User: What is the target, and where does the antibody sit on it?

Advisor: It is a GIY-YIG domain-containing protein from a viral metagenome. The site spans a positively charged helix, largely hydrophobic strand residues and nearby loops. All structures and binding effects here are computed, not measured.

User: Here is the target: MVCSKCKQPGHNVTSCNMVSPMTEPTYVPPEKKENTYYCYFLGQHNNWNGQTYNGYTTNLKRRLRQHNGEIKGGAWATTAKDNGSWSFIAVLTSSSWQSISRAMACEWNCRYPTRKKPRPKIYAGSEGRINSLSEIFTHIKDDVRLYIHPEFYDQSVNLNLPSHVTLCTNLDELSNK

And the starting antibody Fv: VH: EVQLVQSGAEVKKPGASVKVSCKASGYTFYNYYMYWVRQAPGQGLEWIGEILLFILLKNFNEKFKSRATLTVDTSTSTAYLELSSLRSEDTAVYYCARLSLEYYWGQGTLVTVSS VL: DIQMTQSPSSLSASVGDRVTITCKASQNVDDTLAWFQQKPGKAPKGLIRSADTLLSGVPSRFSGSGSGTDFTLTISSLQPEDFATYYCQQDNDDWVTFGQGTKVEIK

Modelled complex:
Amino acid sequence: MVCSKCKQPGHNVTSCNMVSPMTEPTYVPPEKKENTYYCYFLGQHNNWNGQTYNGYTTNLKRRLRQHNGEIKGGAWATTAKDNGSWSFIAVLTSSSWQSISRAMACEWNCRYPTRKKPRPKIYAGSEGRINSLSEIFTHIKDDVRLYIHPEFYDQSVNLNLPSHVTLCTNLDELSNK
Amino acid sequence: EVQLVQSGAEVKKPGASVKVSCKASGYTFYNYYMYWVRQAPGQGLEWIGEILLFILLKNFNEKFKSRATLTVDTSTSTAYLELSSLRSEDTAVYYCARLSLEYYWGQGTLVTVSS
Amino acid sequence: DIQMTQSPSSLSASVGDRVTITCKASQNVDDTLAWFQQKPGKAPKGLIRSADTLLSGVPSRFSGSGSGTDFTLTISSLQPEDFATYYCQQDNDDWVTFGQGTKVEIK
Repeated sequence: MVCSKCKQPGHNVTSCNMVSPMTEPTYVPPEKKENTYYCYFLGQHNNWNGQTYNGYTTNLKRRLRQHNGEIKGGAWATTAKDNGSWSFIAVLTSSSWQSISRAMACEWNCRYPTRKKPRPKIYAGSEGRINSLSEIFTHIKDDVRLYIHPEFYDQSVNLNLPSHVTLCTNLDELSNK
Repeated sequence: EVQLVQSGAEVKKPGASVKVSCKASGYTFYNYYMYWVRQAPGQGLEWIGEILLFILLKNFNEKFKSRATLTVDTSTSTAYLELSSLRSEDTAVYYCARLSLEYYWGQGTLVTVSS
Repeated sequence: DIQMTQSPSSLSASVGDRVTITCKASQNVDDTLAWFQQKPGKAPKGLIRSADTLLSGVPSRFSGSGSGTDFTLTISSLQPEDFATYYCQQDNDDWVTFGQGTKVEIK
């Protein structure tokens, strides 16, 4: 018999003392949905030497569209009236990233490769951001899969990437998102 | 000017595969998603899937996921849809499209599946 | 997963009429809705993106409105070249769905 008012067994609605008869059930938070977390870098494909950006997301397609002004919600540092020029230049992911706080920590390390403000001028522009990956991975120890835009692939193979970073060149590996 | 030019019409037997090409010009196609859509005779538009080149982002309509393959060749700026295990209900016009900022469609490729 | 339902499925109208086509999503799609025009034997042509943004080269008699689940395409004064089939399309993240189409015929 289950009480229709409190949903607890052992009494009915007419005998329910919902304030006092038993210990409140242990709160079980809603299960989080499993998400893949990404850290990413943007360059401007009409001017690779121009402004860059880095961030994190669980949905690369939606985030890119936000940055390019195609949908609401994401274009504060990247939106100009005519700005449809953003492209991913690098994408990072790890199966060990099981919470948003891990992605945020990765994003901060990407933003500040030296772990100090400001980011050095040698890391400016798309080329500079790709070069900064060597220093970033001295601080990020997770097993990371790294995807690089073709414009910068030759440059990326000259980086001294540590053994916990896999440079992914198979175009079929990210089948969703 | 942006153009998407598709391969010519195909006639196939049930159980065969077809590979439709879509050559892009007038823009750097690997910076944008390429969509694939089909339309059976007298029917509406049906999304097959999409691909963003180089970070390998693919999304598929679950209906096609086991039979459809999306690939690209960056050296020729060409996207490909391959559909395997063809059936008569796969008879349709197949389109590639860029549906980002400004919208562009290929001219369509008729695939006819008949015994 | 997301169903897009257009109304009406067809309509007859005269040149100069105001035409309204609606599109209803089975769940919230924010503003990720586009409208397309298709004439027989031709590829679709984009009209509206992002619910209300007119694409280049599209006449100003076309307008879009709505957000969330309810969207409208309006043709303020129908022209002879507007007799076609119209589709809505949502593109919310991981899948794309088209409405079933609305055929606009000459009365």

Numbering runs sequentially along each chain. What does heavy-chain p.Ile55Pro do?

Advisor: It is expected to enhance affinity and becomes the baseline. In CDR-H2, isoleucine rests against target Val91 and Tyr147; proline meets Phe88, Val91 and Leu174. Neighbouring heavy-chain Phe54 gains target Ile89 and Tyr147, although light-chain Asp30 loses a salt bridge. Proline's rigid ring may settle the loop onto this hydrophobic patch.

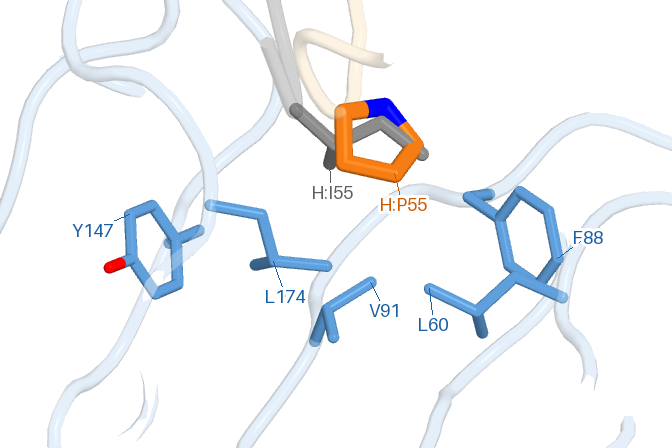
Heavy-chain p.Ile55Pro, old side chain gray and new orange, with target Phe88, Val91 and Leu174 in blue. Here and below, any dashes link polar atoms that lie close in one sampled model; only those that persist from model to model count as bonds in the text.

User: What about heavy-chain p.Leu56Ser?

Advisor: Predicted affinity falls. Leucine lies along target Asp172 and Glu173, with a backbone hydrogen bond to Leu174. Serine instead bonds to the backbone of Leu171. That and a new salt bridge from heavy-chain Lys58 to target Asp172 apparently cannot replace leucine's fit.

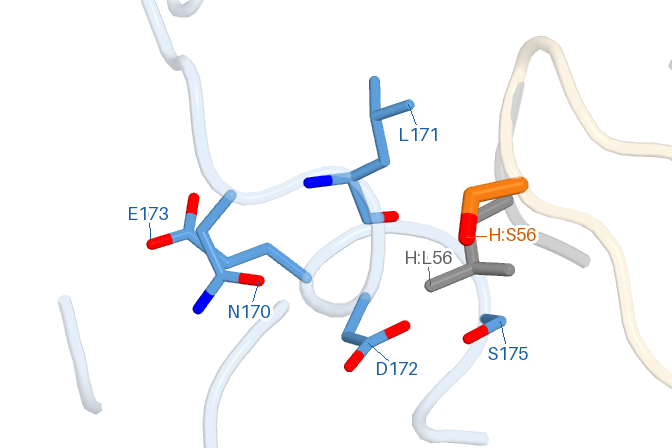
Heavy-chain p.Leu56Ser beside target Leu171, Asp172 and Glu173.

User: And heavy-chain p.Phe54Gly + p.Leu56Phe + light-chain p.Arg49His?

Advisor: This variant scores far below the baseline. Heavy-chain Phe54 covers a broad target patch including Phe88, Tyr147 and Pro150, where glycine holds nothing. The new phenylalanine only grazes target Asp172, the framework histidine makes no stable contact, and the antibody shifts. Losing the Phe54 ring is a likely cause, though not isolated.

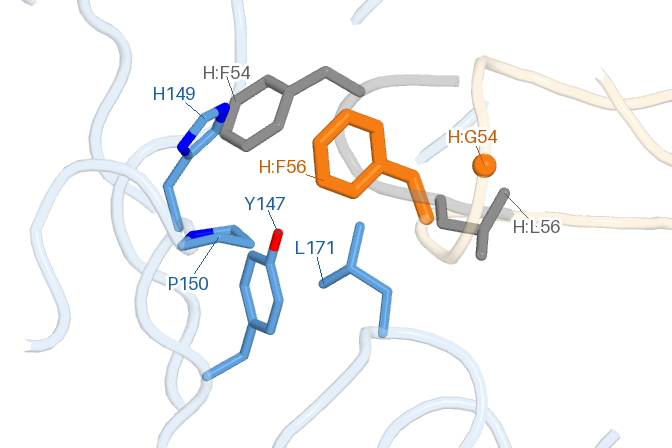
Heavy-chain p.Phe54Gly + p.Leu56Phe near target Tyr147, Pro150 and Leu171, with the old binder overlaid on the new pose.

User: How does heavy-chain p.Tyr30Ser + p.Ser100Gly + light-chain p.Asp91Glu fare?

Advisor: Predicted affinity is about unchanged, so the baseline stays. The smaller heavy-chain residues loosen contact with target His149 and give up a hydrogen bond to Glu70. In CDR-L3, glutamate keeps aspartate's salt bridges to target Lys61 and Arg65 and adds packing, possibly offsetting those losses.

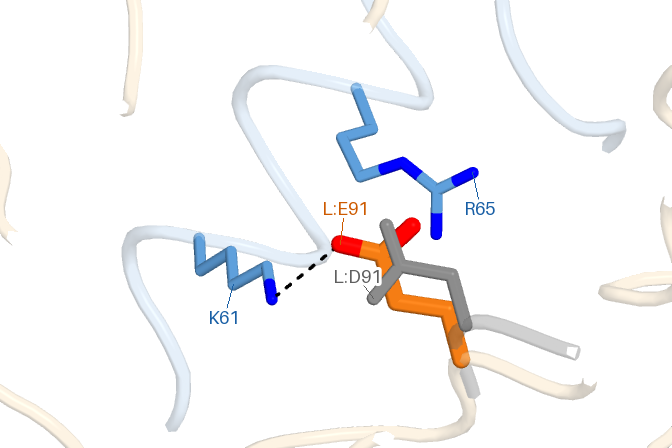
Light-chain p.Asp91Glu with target Lys61 and Arg65.

User: What about heavy-chain p.Asn31Ser + p.Tyr33Phe + p.Ser100Gly?

Advisor: The variant is predicted to bind more tightly, and all three edits carry forward. In CDR-H1, Ser31 preserves asparagine's contacts with target His45 and Ser87, while Phe33 still leans on target Lys61. Gly100 in CDR-H3 drops the hydrogen bond to target Glu70. Heavy-chain Tyr32 gains one to the backbone of target Gly84, while heavy-chain Leu56 loses its own to target Leu174. These exchanges don't clearly explain the gain.

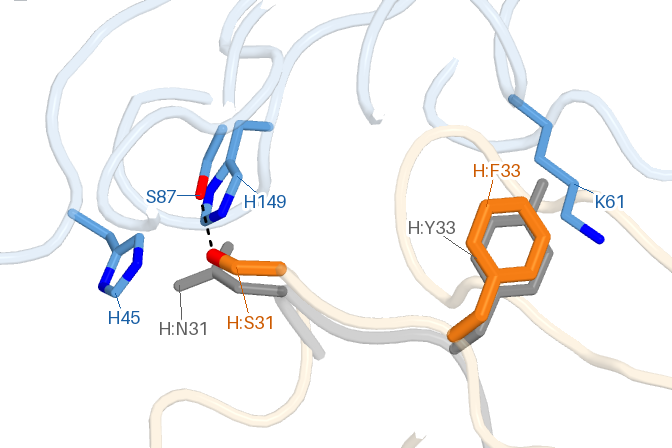
Heavy-chain p.Asn31Ser + p.Tyr33Phe with target His45, Lys61 and Ser87.

User: And heavy-chain p.Tyr30Glu + p.Phe54Tyr + p.Leu57Ile?

Advisor: Together they are expected to reduce affinity. Glu30 abandons target His149 and Pro150, and Tyr54 retains only those two of phenylalanine's many partners, although Ile57 settles against target Leu60. The added hydroxyl may suit the hydrophobic patch poorly, but losing the ring at position 30 could also matter.

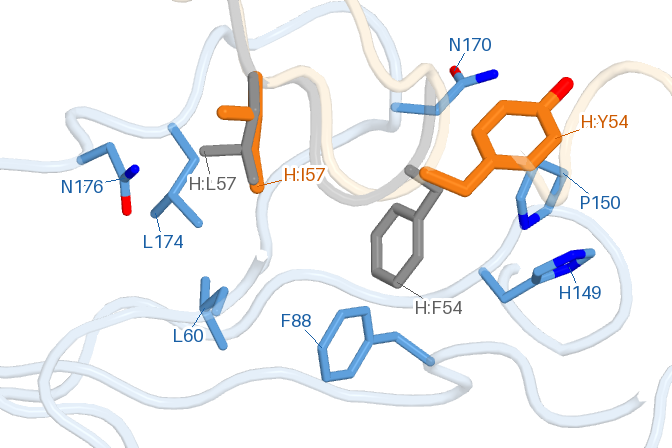
Heavy-chain p.Phe54Tyr + p.Leu57Ile near target Leu60, Phe88, His149 and Pro150.

User: What happens with heavy-chain p.Tyr35Ala + p.Lys58Met + light-chain p.Arg49Ser?

Advisor: This variant is predicted to bind more weakly. Alanine removes tyrosine's hydrogen bond to target Lys61, and serine loses arginine's bonds to the backbone of target Gly69 and Glu70. Heavy-chain position 58 has no lasting contact either way, so the lost polar bonds seem the likelier cause.

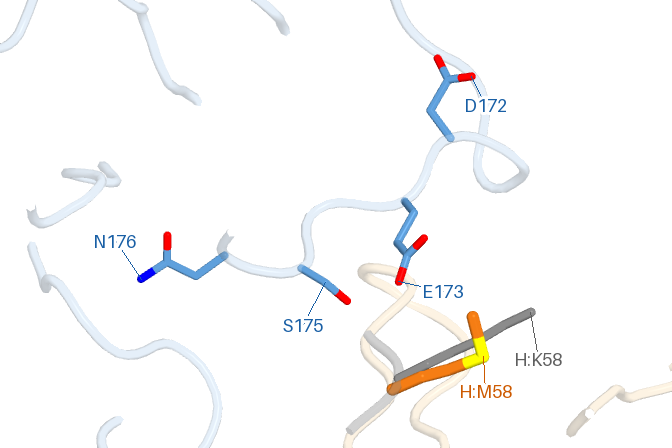
Heavy-chain p.Lys58Met near target Asp172 and Glu173.

User: And heavy-chain p.Leu101Ile?

Advisor: It scores level with the baseline and is not kept. This CDR-H3 residue stays against target Glu70 while trading Asn83 for Gly69, suggesting that either aliphatic shape fits.

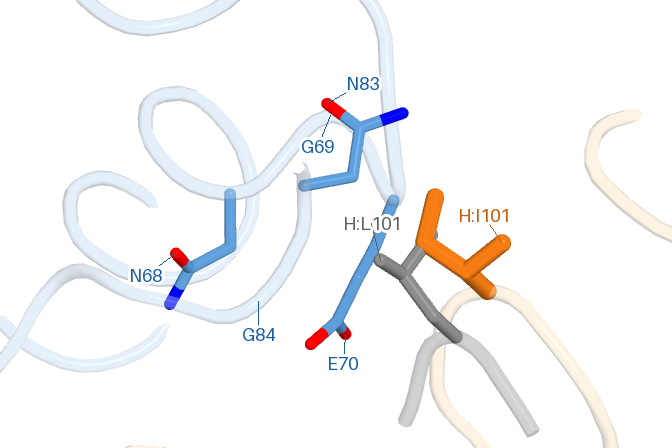
Heavy-chain p.Leu101Ile with target Gly69, Glu70 and Asn83.

User: What about heavy-chain p.Gly100Ser + light-chain p.Ser50Pro + p.Asp93Asn?

Advisor: Predicted affinity hardly moves, and the baseline stands. Heavy-chain position 100 only brushes target Glu70 either way. Proline in CDR-L2 loses serine's hydrogen bond to that residue's backbone, and neutral asparagine in CDR-L3 loses the salt bridge to target Arg62. The contacts don't reveal why these losses are tolerated.

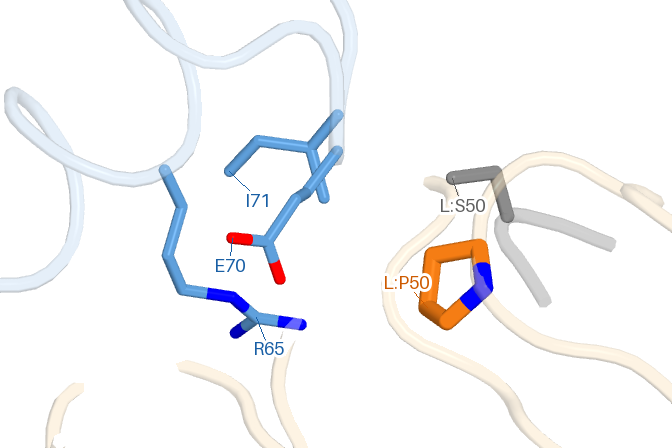
Light-chain p.Ser50Pro beside target Arg65, Glu70 and Ile71.

User: How does heavy-chain p.Leu53Pro + p.Pro55Ile + p.Leu56Asn fare?

Advisor: Predicted affinity falls sharply. Neither residue at position 53 engages the target. Ile55 keeps target Phe88 but loses Val91, and Asn56 meets target Leu171 instead of Asp172. Heavy-chain Phe54 also loses target Ile89 and Ala90, suggesting a poorer seat for the whole loop.

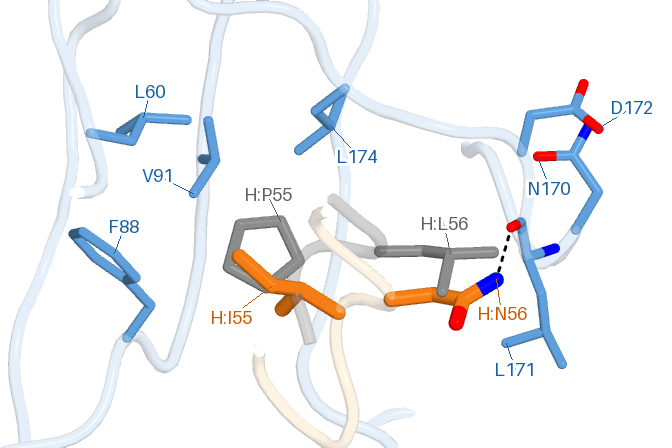
Heavy-chain p.Pro55Ile + p.Leu56Asn with target Phe88, Val91, Leu171 and Asp172.

User: And heavy-chain p.Thr28Gly?

Advisor: Expected affinity stays much the same, and the edit is not adopted. Glycine loses threonine's packing against target His45. Nearby heavy-chain Ser31 gains a hydrogen bond to that histidine while heavy-chain Tyr32 lets go of it, so this edge appears adaptable.

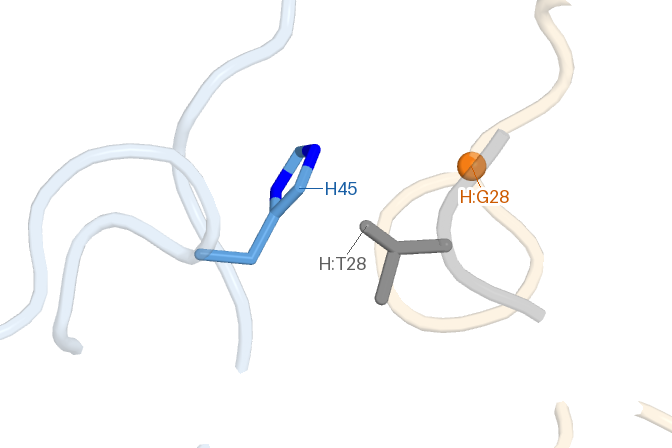
Heavy-chain p.Thr28Gly beside target His45.

User: What does heavy-chain p.Leu53Pro do?

Advisor: Predicted affinity rises, making this the baseline. Leucine has no stable target contact, and proline only skims Asn170. However, heavy-chain Tyr30 and Phe54 now reach that asparagine, and heavy-chain Leu56 regains its backbone bond to target Leu174. Proline probably helps by shaping CDR-H2, a benefit hidden in the earlier combination.

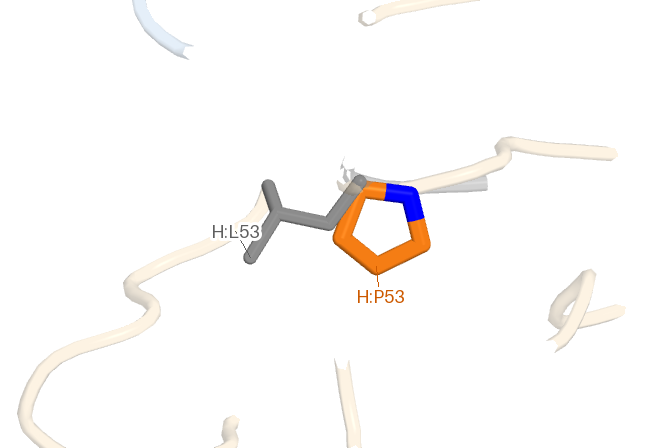
Heavy-chain p.Leu53Pro, with no target residue near enough to draw.

User: What about heavy-chain p.Phe33Gln + p.Pro55Gly + light-chain p.Ser50Arg?

Advisor: The variant is predicted to bind far more weakly. Glutamine loses the ring's contact with target Lys61, and glycine gives up target Phe88, Val91 and Leu174. Arginine replaces serine's hydrogen bond with packing along target Glu70 to Lys72, and the antibody moves. Lost hydrophobic contact and a looser loop are plausible causes, but cannot be separated here.

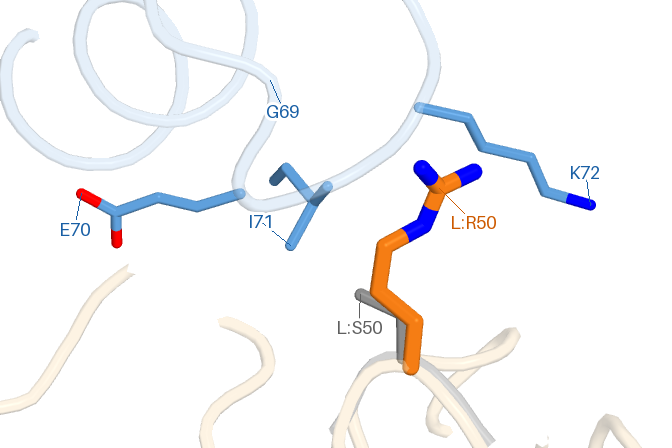
Light-chain p.Ser50Arg with target Glu70, Ile71 and Lys72.

User: And heavy-chain p.Pro55Ile?

Advisor: It is expected to reduce affinity greatly. Proline's contacts with target Phe88, Val91 and Leu174 give way to a glancing touch on Leu171, and heavy-chain Phe54 loses target Ile89 and Asn170. This lone reversion suggests that hydrophobicity is not enough: proline's shape seems to position its neighbour too.

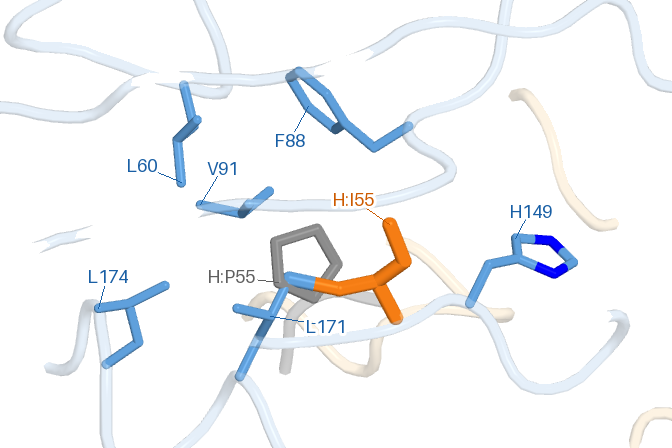
Heavy-chain p.Pro55Ile near target Phe88, Val91, Leu171 and Leu174.

User: What happens with heavy-chain p.Leu101His + light-chain p.Arg49Asn + p.Asp91Glu?

Advisor: It scores below the baseline. Histidine keeps target Glu70 but loses Asn83, asparagine loses arginine's bonds to the backbone of target Gly69 and Glu70, and the binding orientation changes. Glutamate again preserves the salt bridges, making the other edits likelier causes.

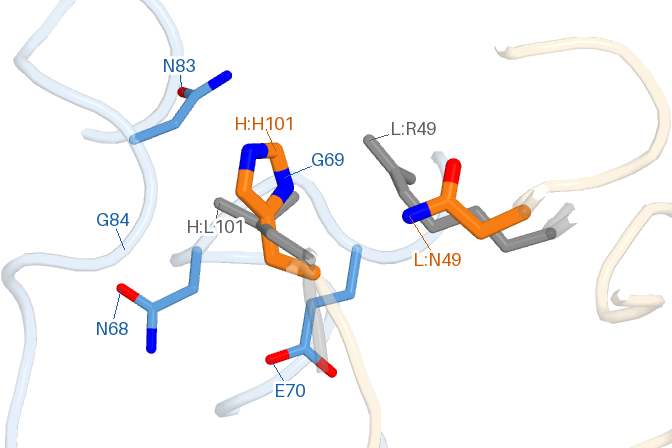
Heavy-chain p.Leu101His + light-chain p.Arg49Asn with target Gly69, Glu70 and Asn83.

User: Which design comes out best overall?

Advisor: The one carrying heavy-chain p.Asn31Ser + p.Tyr33Phe + p.Leu53Pro + p.Ile55Pro + p.Ser100Gly. It is predicted to bind far more tightly than the start, with a confidently modelled interface.

Its sequence is: VH: EVQLVQSGAEVKKPGASVKVSCKASGYTFYSYFMYWVRQAPGQGLEWIGEILPFPLLKNFNEKFKSRATLTVDTSTSTAYLELSSLRSEDTAVYYCARLGLEYYWGQGTLVTVSS VL: DIQMTQSPSSLSASVGDRVTITCKASQNVDDTLAWFQQKPGKAPKGLIRSADTLLSGVPSRFSGSGSGTDFTLTISSLQPEDFATYYCQQDNDDWVTFGQGTKVEIK

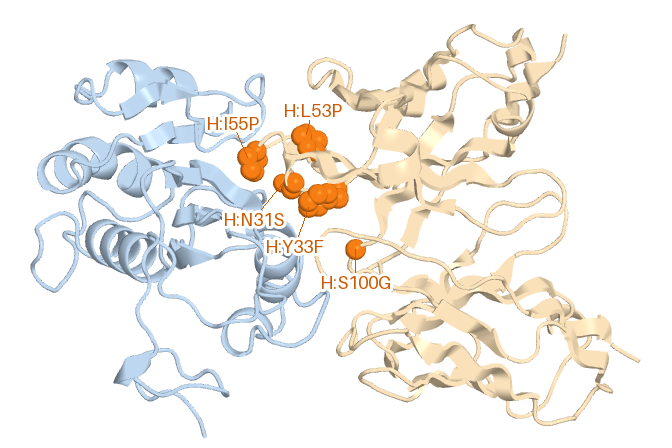
The final complex, target pale blue and binder pale orange, with side chains that differ from the start as orange spheres.

User: What does this target want from a binder?

Advisor: The predictions favor a firmly shaped, hydrophobic CDR-H2. Heavy-chain Phe54 spreads over target Phe88, Ile89 and Tyr147 to Pro150; heavy-chain Pro55 fits against target Phe88, Val91 and Leu174; and heavy-chain Leu56 follows the target loop from Asp172 to Leu174. Heavy-chain Pro53 appears to support them indirectly.

Around target Lys61, the favored design keeps aromatic heavy-chain Phe33 and Tyr35 and acidic Glu50. Light-chain Asp91 pairs with target Lys61 and Arg65, light-chain Asp31 and Asp52 with target Lys72, and light-chain Arg49 reaches the target backbone at Gly69 and Glu70.

The predictions argue most directly against isoleucine at heavy-chain position 55 and serine at 56. From combined edits only, they also disfavor replacing heavy-chain Phe54 or light-chain Arg49, or removing the rings at heavy-chain 33 and 35. There is more freedom at heavy-chain 28 and 100, and between leucine and isoleucine at 101.